Researcher: The target is a bacterial SGNH hydrolase-type esterase domain-containing protein, and the starting design is a 64-residue minibinder. How does it sit?

Target: MKDDHPSPDTATGSPVLFLALGDSYTVGEGVAPEACWPHQVAGRLRAEGWPLAPPVILARTGWSTADLLAALPTVPAGPYDLVSVLIGVNDQYRGGTPAAYRPALSALLEQAVARAGGEPGRVVVISIPDWSRTPFATGRDRRRVAAAIAAFNRVNRAEAARCGAAYVDITPLTSRRAGDPAFLAPDGLHPSGRHYAEWAQLILPTARSVLT

Starting design: MTLKKIIKYTLQQLELAVKEYIEEVKEGNLSEEELAESKKYFIQQIKNIIKRFKKKVKRLLEKQ

Co-folded model of the target and the binder:
Amino acid sequence: MKDDHPSPDTATGSPVLFLALGDSYTVGEGVAPEACWPHQVAGRLRAEGWPLAPPVILARTGWSTADLLAALPTVPAGPYDLVSVLIGVNDQYRGGTPAAYRPALSALLEQAVARAGGEPGRVVVISIPDWSRTPFATGRDRRRVAAAIAAFNRVNRAEAARCGAAYVDITPLTSRRAGDPAFLAPDGLHPSGRHYAEWAQLILPTARSVLT
Amino acid sequence: MTLKKIIKYTLQQLELAVKEYIEEVKEGNLSEEELAESKKYFIQQIKNIIKRFKKKVKRLLEKQ
Repeated sequence: MKDDHPSPDTATGSPVLFLALGDSYTVGEGVAPEACWPHQVAGRLRAEGWPLAPPVILARTGWSTADLLAALPTVPAGPYDLVSVLIGVNDQYRGGTPAAYRPALSALLEQAVARAGGEPGRVVVISIPDWSRTPFATGRDRRRVAAAIAAFNRVNRAEAARCGAAYVDITPLTSRRAGDPAFLAPDGLHPSGRHYAEWAQLILPTARSVLT
Repeated sequence: MTLKKIIKYTLQQLELAVKEYIEEVKEGNLSEEELAESKKYFIQQIKNIIKRFKKKVKRLLEKQ
């Protein structure tokens, strides 16, 4: 078969570089490192013939959007062929408002686009999970949490559209799995590796499109 | 990268975007204002996908 899977003119002799920006839901809190969704996406793309380097993951449990932005200088500048942004749940959890979140996200997306060689079409914004129905939310006002997550995700979608980034909505999937222990880590909050496989599957069509 | 693959992956992305929009409208219990915003951003998302597709096709033709 002569038709190679990687883009021959953009990927010839060079690895595909993926920068994953986020928090606990990107670094994979509660699962083995290889089970986080960025490593799972990279593995699936490699199996399809894309020459992906190991993802550069800039993410830490508990990080807000501002924390992530401040940490950006600690990783190579790129340019990256794919940049993912999954952030905001800790801004919401700490009681932040969508109005305060929006300018922080906008500043982060400017940097994500810069890391993507100035190409917003290489940036993928991923919606934040709805943790309102997980066991972790026991004792919380679940409707209020769900409404806040939805409001933050409207900002996520609006900012992605405004800057020309791609958008992937994982949130309904996270709501459907929130009550099933097979899809949660032992803390009753974070996804299991099996759930991250579902996230990876949902993200893959967009990742393929970005990389062509 | 071939034109066939560019089209395939663009269509997959469009299909996903449409599915997301339909699910949001049908299941989201959105206010009238929220529905209008959702429609606005969905339209922009589609425009962005088409803009990128045109750019990819132009690059491919420049290499021939």

Modeller: Two binder helices lie against the target. On the first, Tyr9 rests on target Arg208, Ser209 and Thr212, and Glu24 forms a salt bridge with target Arg157. The second runs past target Ala161 toward Glu119. All structures and binding changes here are computed predictions, not measurements.

Researcher: True or false: Gln44Asn in the binder is predicted to favor binding.

Modeller: False; it strongly disfavors it. Gln44 packs against target Ala161, and with Asn the binder has no reliable placement. The shorter side chain may fall short of that surface.

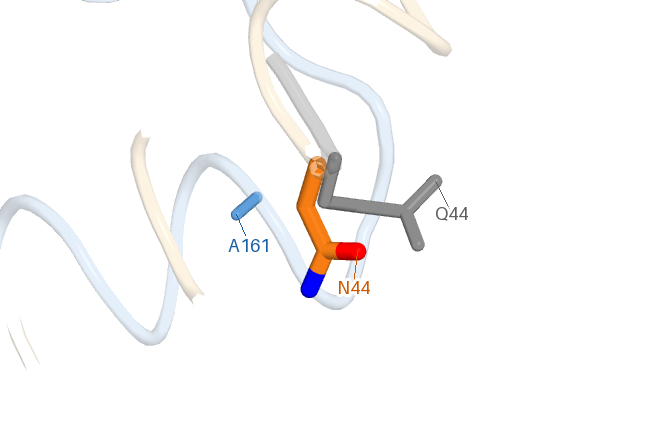
Gln44Asn beside target Ala161, with the old side chain gray, the new one orange and target residues blue. Here and below, any dashes link polar atoms that lie close in one sampled model; the description keeps to bonds found in a majority of the models.

Researcher: What is the expected outcome of Glu24Arg + Arg52Trp?

Modeller: Probably much weaker binding, with no dependable pose. Glu24's bridge to target Arg157 gives way to a like charge, and a bulky ring replaces Arg52 against target Gly121. Either could be responsible.

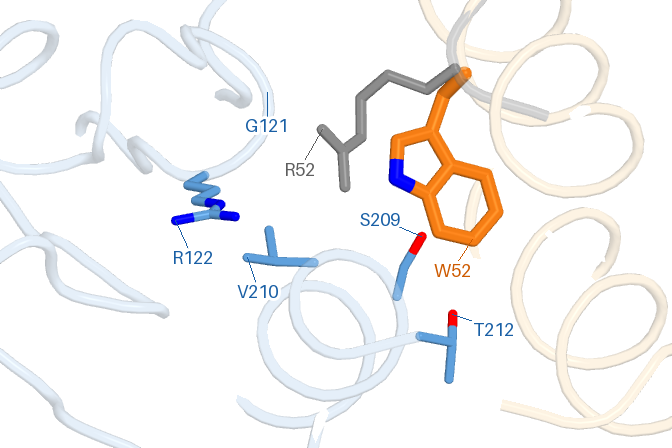
Arg52Trp overlaid on the baseline pose, near target Gly121, Arg122 and Ser209.

Researcher: Does Ile22Lys + Glu23Lys hurt or help?

Modeller: It is predicted to help, and becomes the baseline. Position 22 has no stable target contact either way. Lys23 packs on target Pro172 as Glu did, now near the like-charged Arg176, while binder Glu20 loses its hydrogen bond to the target's Asp169 backbone. These contacts don't explain the gain.

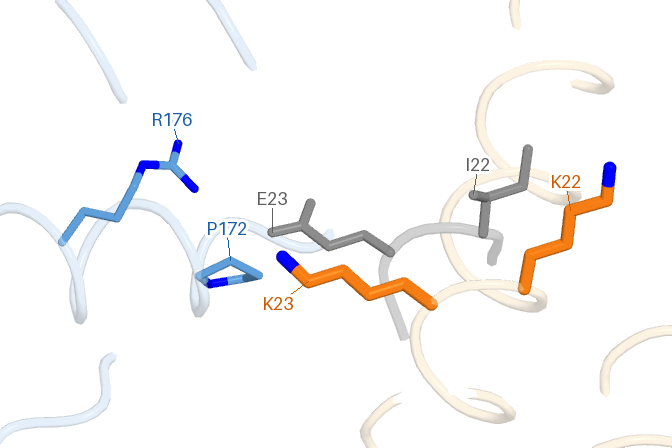
Ile22Lys + Glu23Lys with target Pro172 and Arg176.

Researcher: Does Glu20Lys + Lys56Glu make the binder less effective?

Modeller: Yes, far less in the prediction, and the pose becomes uncertain. Glu20 lies against target Asp169, while Lys56 bonds to the target's Ser209 backbone and packs on Thr212. Glutamate cannot donate that bond, though the two reversals aren't separated.

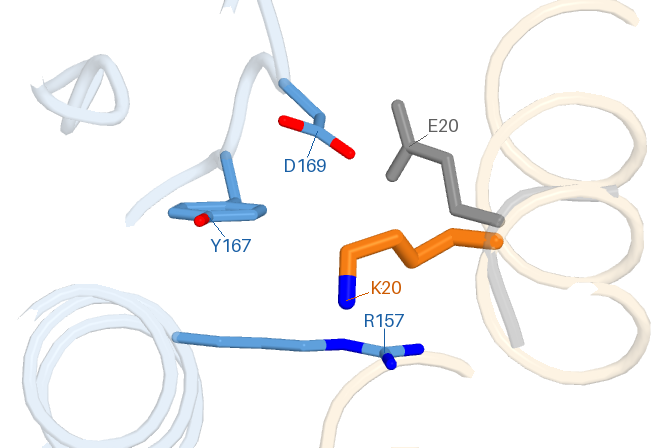
Glu20Lys overlaid on the baseline pose, near target Arg157, Tyr167 and Asp169.

Researcher: If I drop Met1Thr + Arg52Phe from the panel, do I miss a better binder?

Modeller: No; predicted binding falls sharply, without a clear pose. Met1 touches target Thr212, and Arg52 now hydrogen-bonds to the target's Gly164 backbone. Phenylalanine has no side-chain donor, which may be part of the cost.

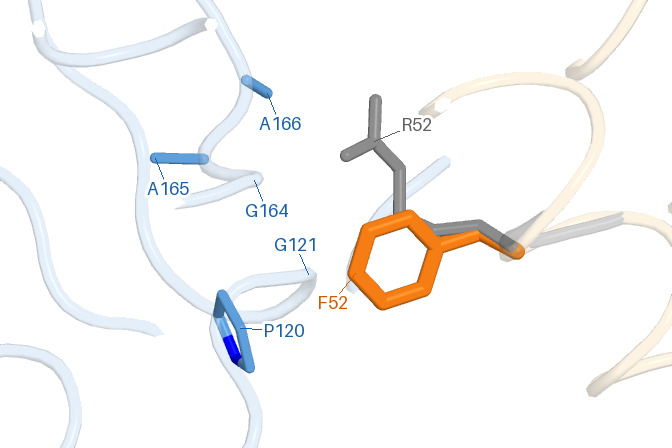
Arg52Phe overlaid on the baseline pose, near target Gly121 and Gly164.

Researcher: Sort Leu16Glu: stronger binder, weaker binder or no change.

Modeller: Much weaker, as modelled. Leu16 only grazes target Thr206, Glu16 finds no lasting partner, and binder Lys23 is no longer near target Arg176. Such small changes hardly account for it; perhaps a charge is poorly tolerated at this spot.

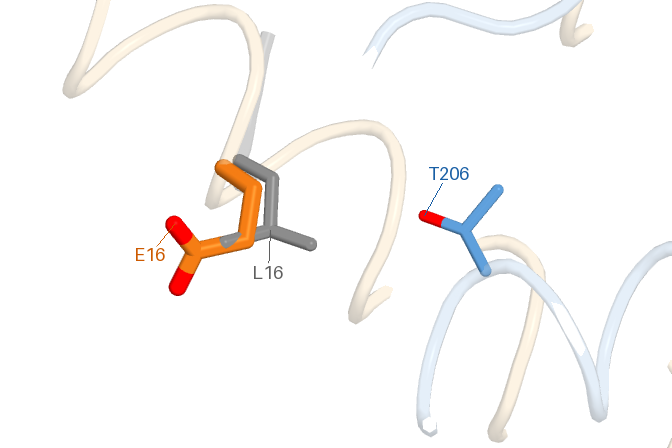
Leu16Glu beside target Thr206.

Researcher: True or false: Glu24Lys should favor binding.

Modeller: False; the predicted loss is large, and the binder has no settled position. This candidate isolates position 24: a positive side chain replaces the acid paired with target Arg157, presumably turning attraction into repulsion.

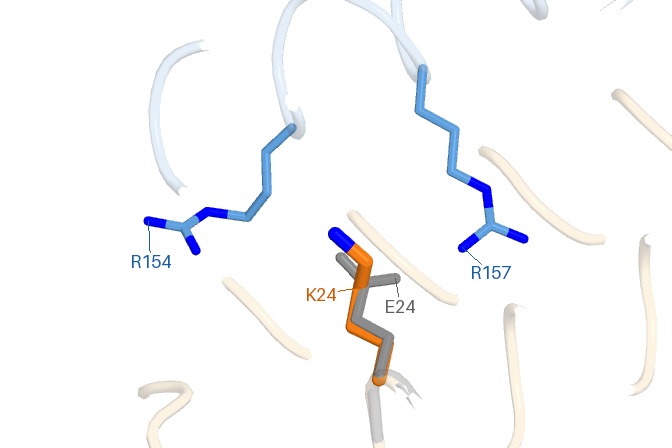
Glu24Lys overlaid on the baseline pose, near target Arg154 and Arg157.

Researcher: What do you expect from Ser38Trp + Gln44Phe?

Modeller: Probably greatly diminished binding, with no trustworthy pose. Ser38 brushes target Arg157 and Gln44 sits against Ala161. Either large ring might crowd that target helix.

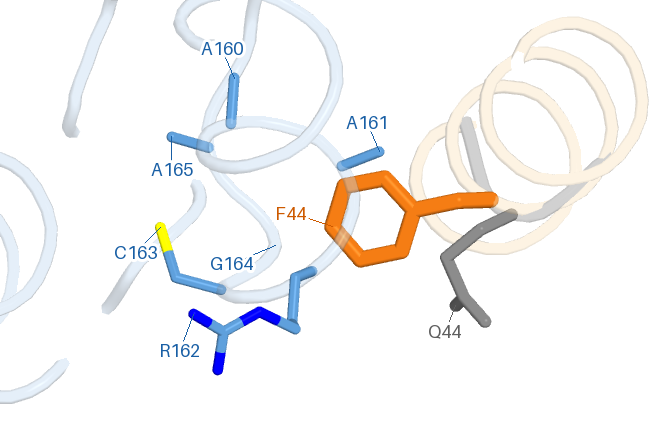
Gln44Phe overlaid on the baseline pose, near target Ala160, Ala161 and Gly164.

Researcher: Would Tyr41Trp help or hurt?

Modeller: It helps in the prediction and is carried forward. Tyr41 packs on target Ala158 and Ala161, whereas Trp41 lies on Arg157, and an indole suits arginine's flat, charged end. Binder Glu20 trades packing on target Asp169 for a salt bridge with Arg157, while binder Glu34 loses its bridge to Arg154. Fuller engagement of Arg157 may explain the gain.

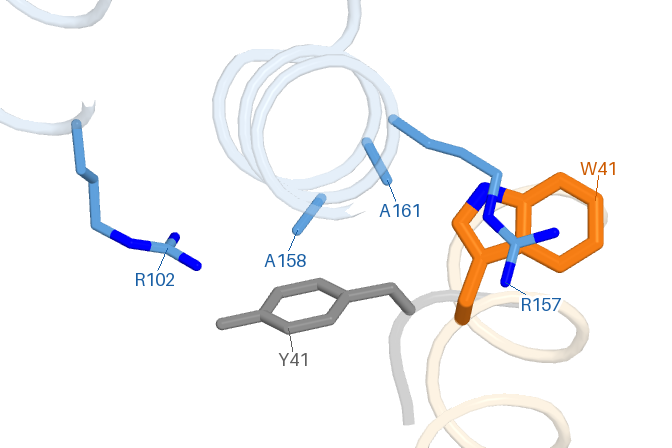
Tyr41Trp with target Arg102, Arg157, Ala158 and Ala161.

Researcher: Is the binder less effective with Leu16Phe + Glu37Tyr?

Modeller: Yes, predicted binding is far weaker. Leu16's light touch on target Pro205 and Thr206 disappears, and position 37 moves from skimming Arg154 to packing on Ala158. The binder shifts: Glu20 and Trp41 lose target Arg157, and Arg52 loses a bond to the target's Ala165 backbone. The new packing apparently cannot repay that.

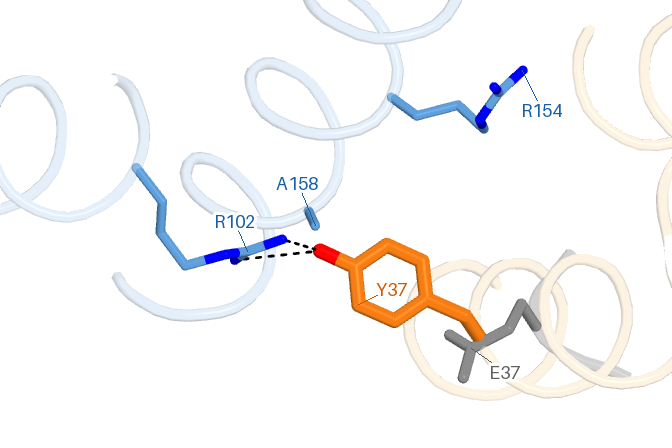
Glu37Tyr with target Arg102, Arg154 and Ala158.

Researcher: Would skipping Ser38Arg + Arg52Glu mean missing a better binder?

Modeller: No; expect a steep decline and an unresolved pose. Arg38 brings positive charge toward target Arg157, which Ser38 just reaches. Glu52 cannot replace Arg52's hydrogen bonds to the target backbone at Gly164 and Ala165. Both plausibly contribute.

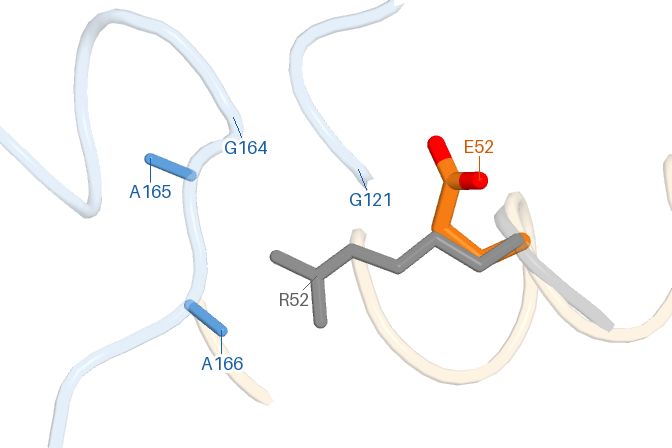
Arg52Glu overlaid on the baseline pose, near target Gly121, Gly164, Ala165 and Ala166.

Researcher: Stronger, weaker or unchanged for Gln13Ser + Leu16Phe?

Modeller: Predicted far weaker, with no convincing placement. Gln13 hydrogen-bonds to target Thr206 and packs on Ser209, probably beyond serine's reach. Phe16 also adds bulk near target Pro205, so the blame can't be assigned.

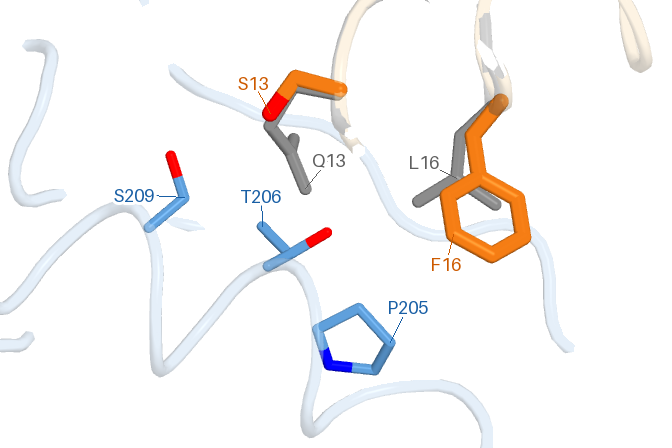
Gln13Ser + Leu16Phe overlaid on the baseline pose, near target Pro205, Thr206 and Ser209.

Researcher: True or false: Tyr9Phe + Glu20Ser would favor binding.

Modeller: False; predicted binding is about the same, so the baseline stays. Phe9 keeps the packing on target Arg208, Ser209 and Thr212, suggesting the hydroxyl is dispensable. Ser20 gives up both the bridge to target Arg157 and the like charge near Asp169, which may cancel.

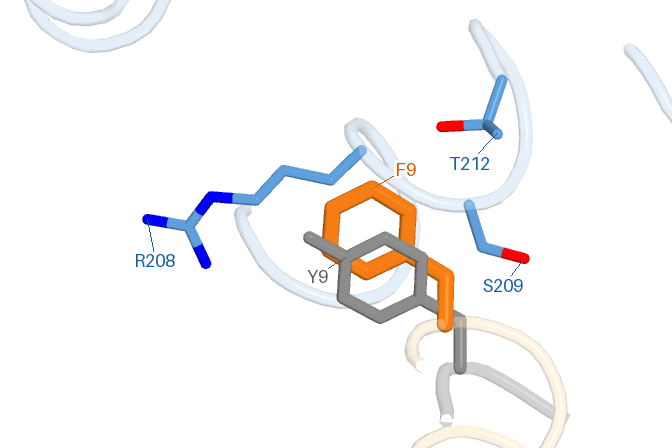
Tyr9Phe with target Arg208, Ser209 and Thr212.

Researcher: What is the likely outcome of Gln13Thr?

Modeller: Probably diminished binding. The hydrogen bond and packing at target Thr206 vanish, and Thr13 scarcely reaches Ser209. Glutamine's length seems to matter.

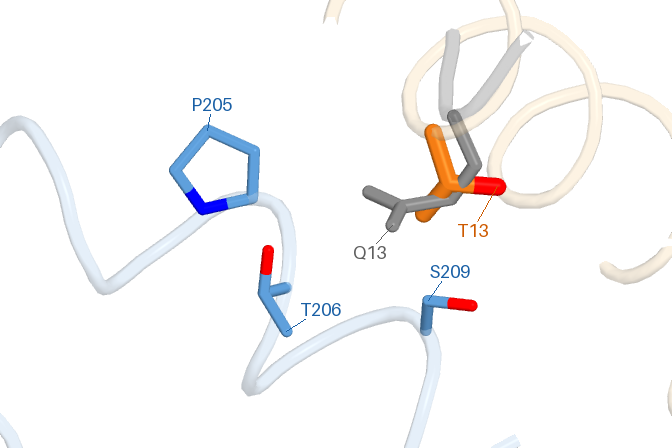
Gln13Thr with target Pro205, Thr206 and Ser209.

Researcher: Say whether Glu20Ser + Trp41Asn hurts or helps.

Modeller: It is predicted to help, giving a new baseline. Ser20 replaces Glu's mix of attraction and repulsion with hydrogen bonds to both target Arg157 and Asp169. Position 41 leaves Arg157 to pack on Ala158. Binder Lys23 regains target Pro172, Leu30 meets Arg154 and Glu34 bridges to it again, though Arg52 loses its Ala165 bond. Ser20 made no steady contact alongside Trp41, so the edits may cooperate.

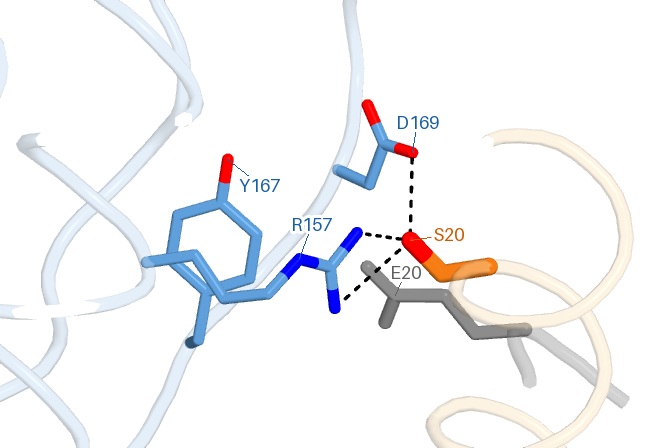
Glu20Ser with target Arg157, Tyr167 and Asp169.

Researcher: Does Tyr21Asp leave the binder less effective?

Modeller: Yes, much less by prediction, with no well-defined pose. Tyr21 has only marginal contact with target Arg157, so the interface offers little explanation. The ring may support the binder's own fold.

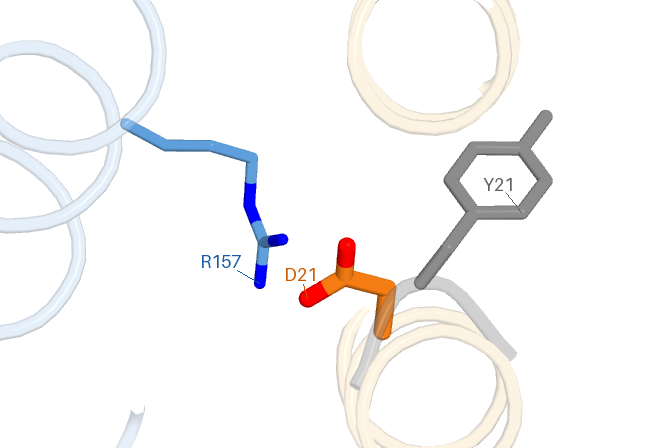
Tyr21Asp overlaid on the baseline pose, near target Arg157.

Researcher: I'm tempted to drop Asn48Tyr. Would I lose a better binder?

Modeller: No; computed binding drops a long way. Asn48 hydrogen-bonds to the target's Ala161 backbone, whereas Tyr48 packs on Gly164. Binder Asn41 picks up packing on target Ala161 and Lys56 a bond to Thr212, but these seem not to make up for a compact amide meeting the backbone.

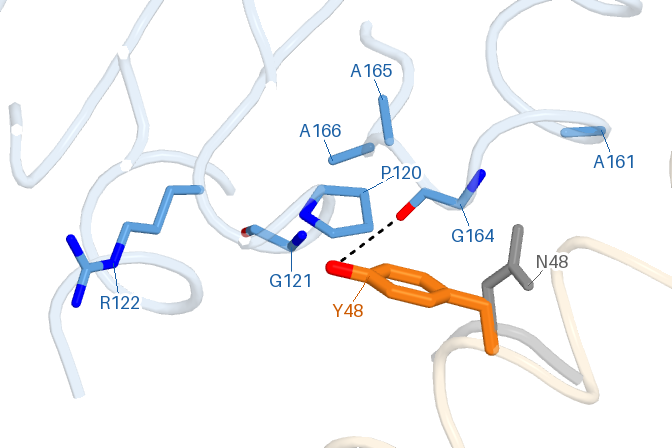
Asn48Tyr near target Gly121, Ala161 and Gly164.

Researcher: Which design comes out best overall?

Modeller: The one with Glu20Ser + Ile22Lys + Glu23Lys + Tyr41Asn relative to the start. It is predicted to bind far better, with a confidently modelled interface.

Final design: MTLKKIIKYTLQQLELAVKSYKKEVKEGNLSEEELAESKKNFIQQIKNIIKRFKKKVKRLLEKQ

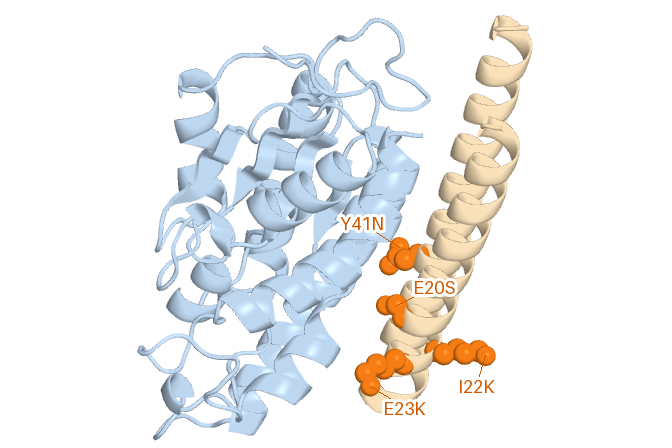
The final complex, target pale blue and binder pale orange, with side chains that differ from the start as orange spheres.

Researcher: What does this target want from a binder?

Modeller: The predictions favor a polar network around target Arg157: an acid at binder position 24, Gln45 as a hydrogen-bond partner, and Ser20, together with Asn41, linking Arg157 and Asp169. Nearby, binder Leu30 and Glu34 meet target Arg154.

They also favor an aromatic ring at binder position 9, glutamine's reach at 13 and 44, and asparagine at 48 for the target's Ala161 backbone. Binder Arg52 and Lys56 supply long donors to the target backbone, although they are only ever changed alongside other edits. Binder Lys55 and Lys63 pair with target Glu119 and Asp9.

They disfavor positive charge at binder position 24, shorter side chains at 13 or 44, and a ring at 48. Binder Leu16 and Tyr21 are best kept too: they hardly touch the target, yet replacing either with an acid carries a large predicted cost.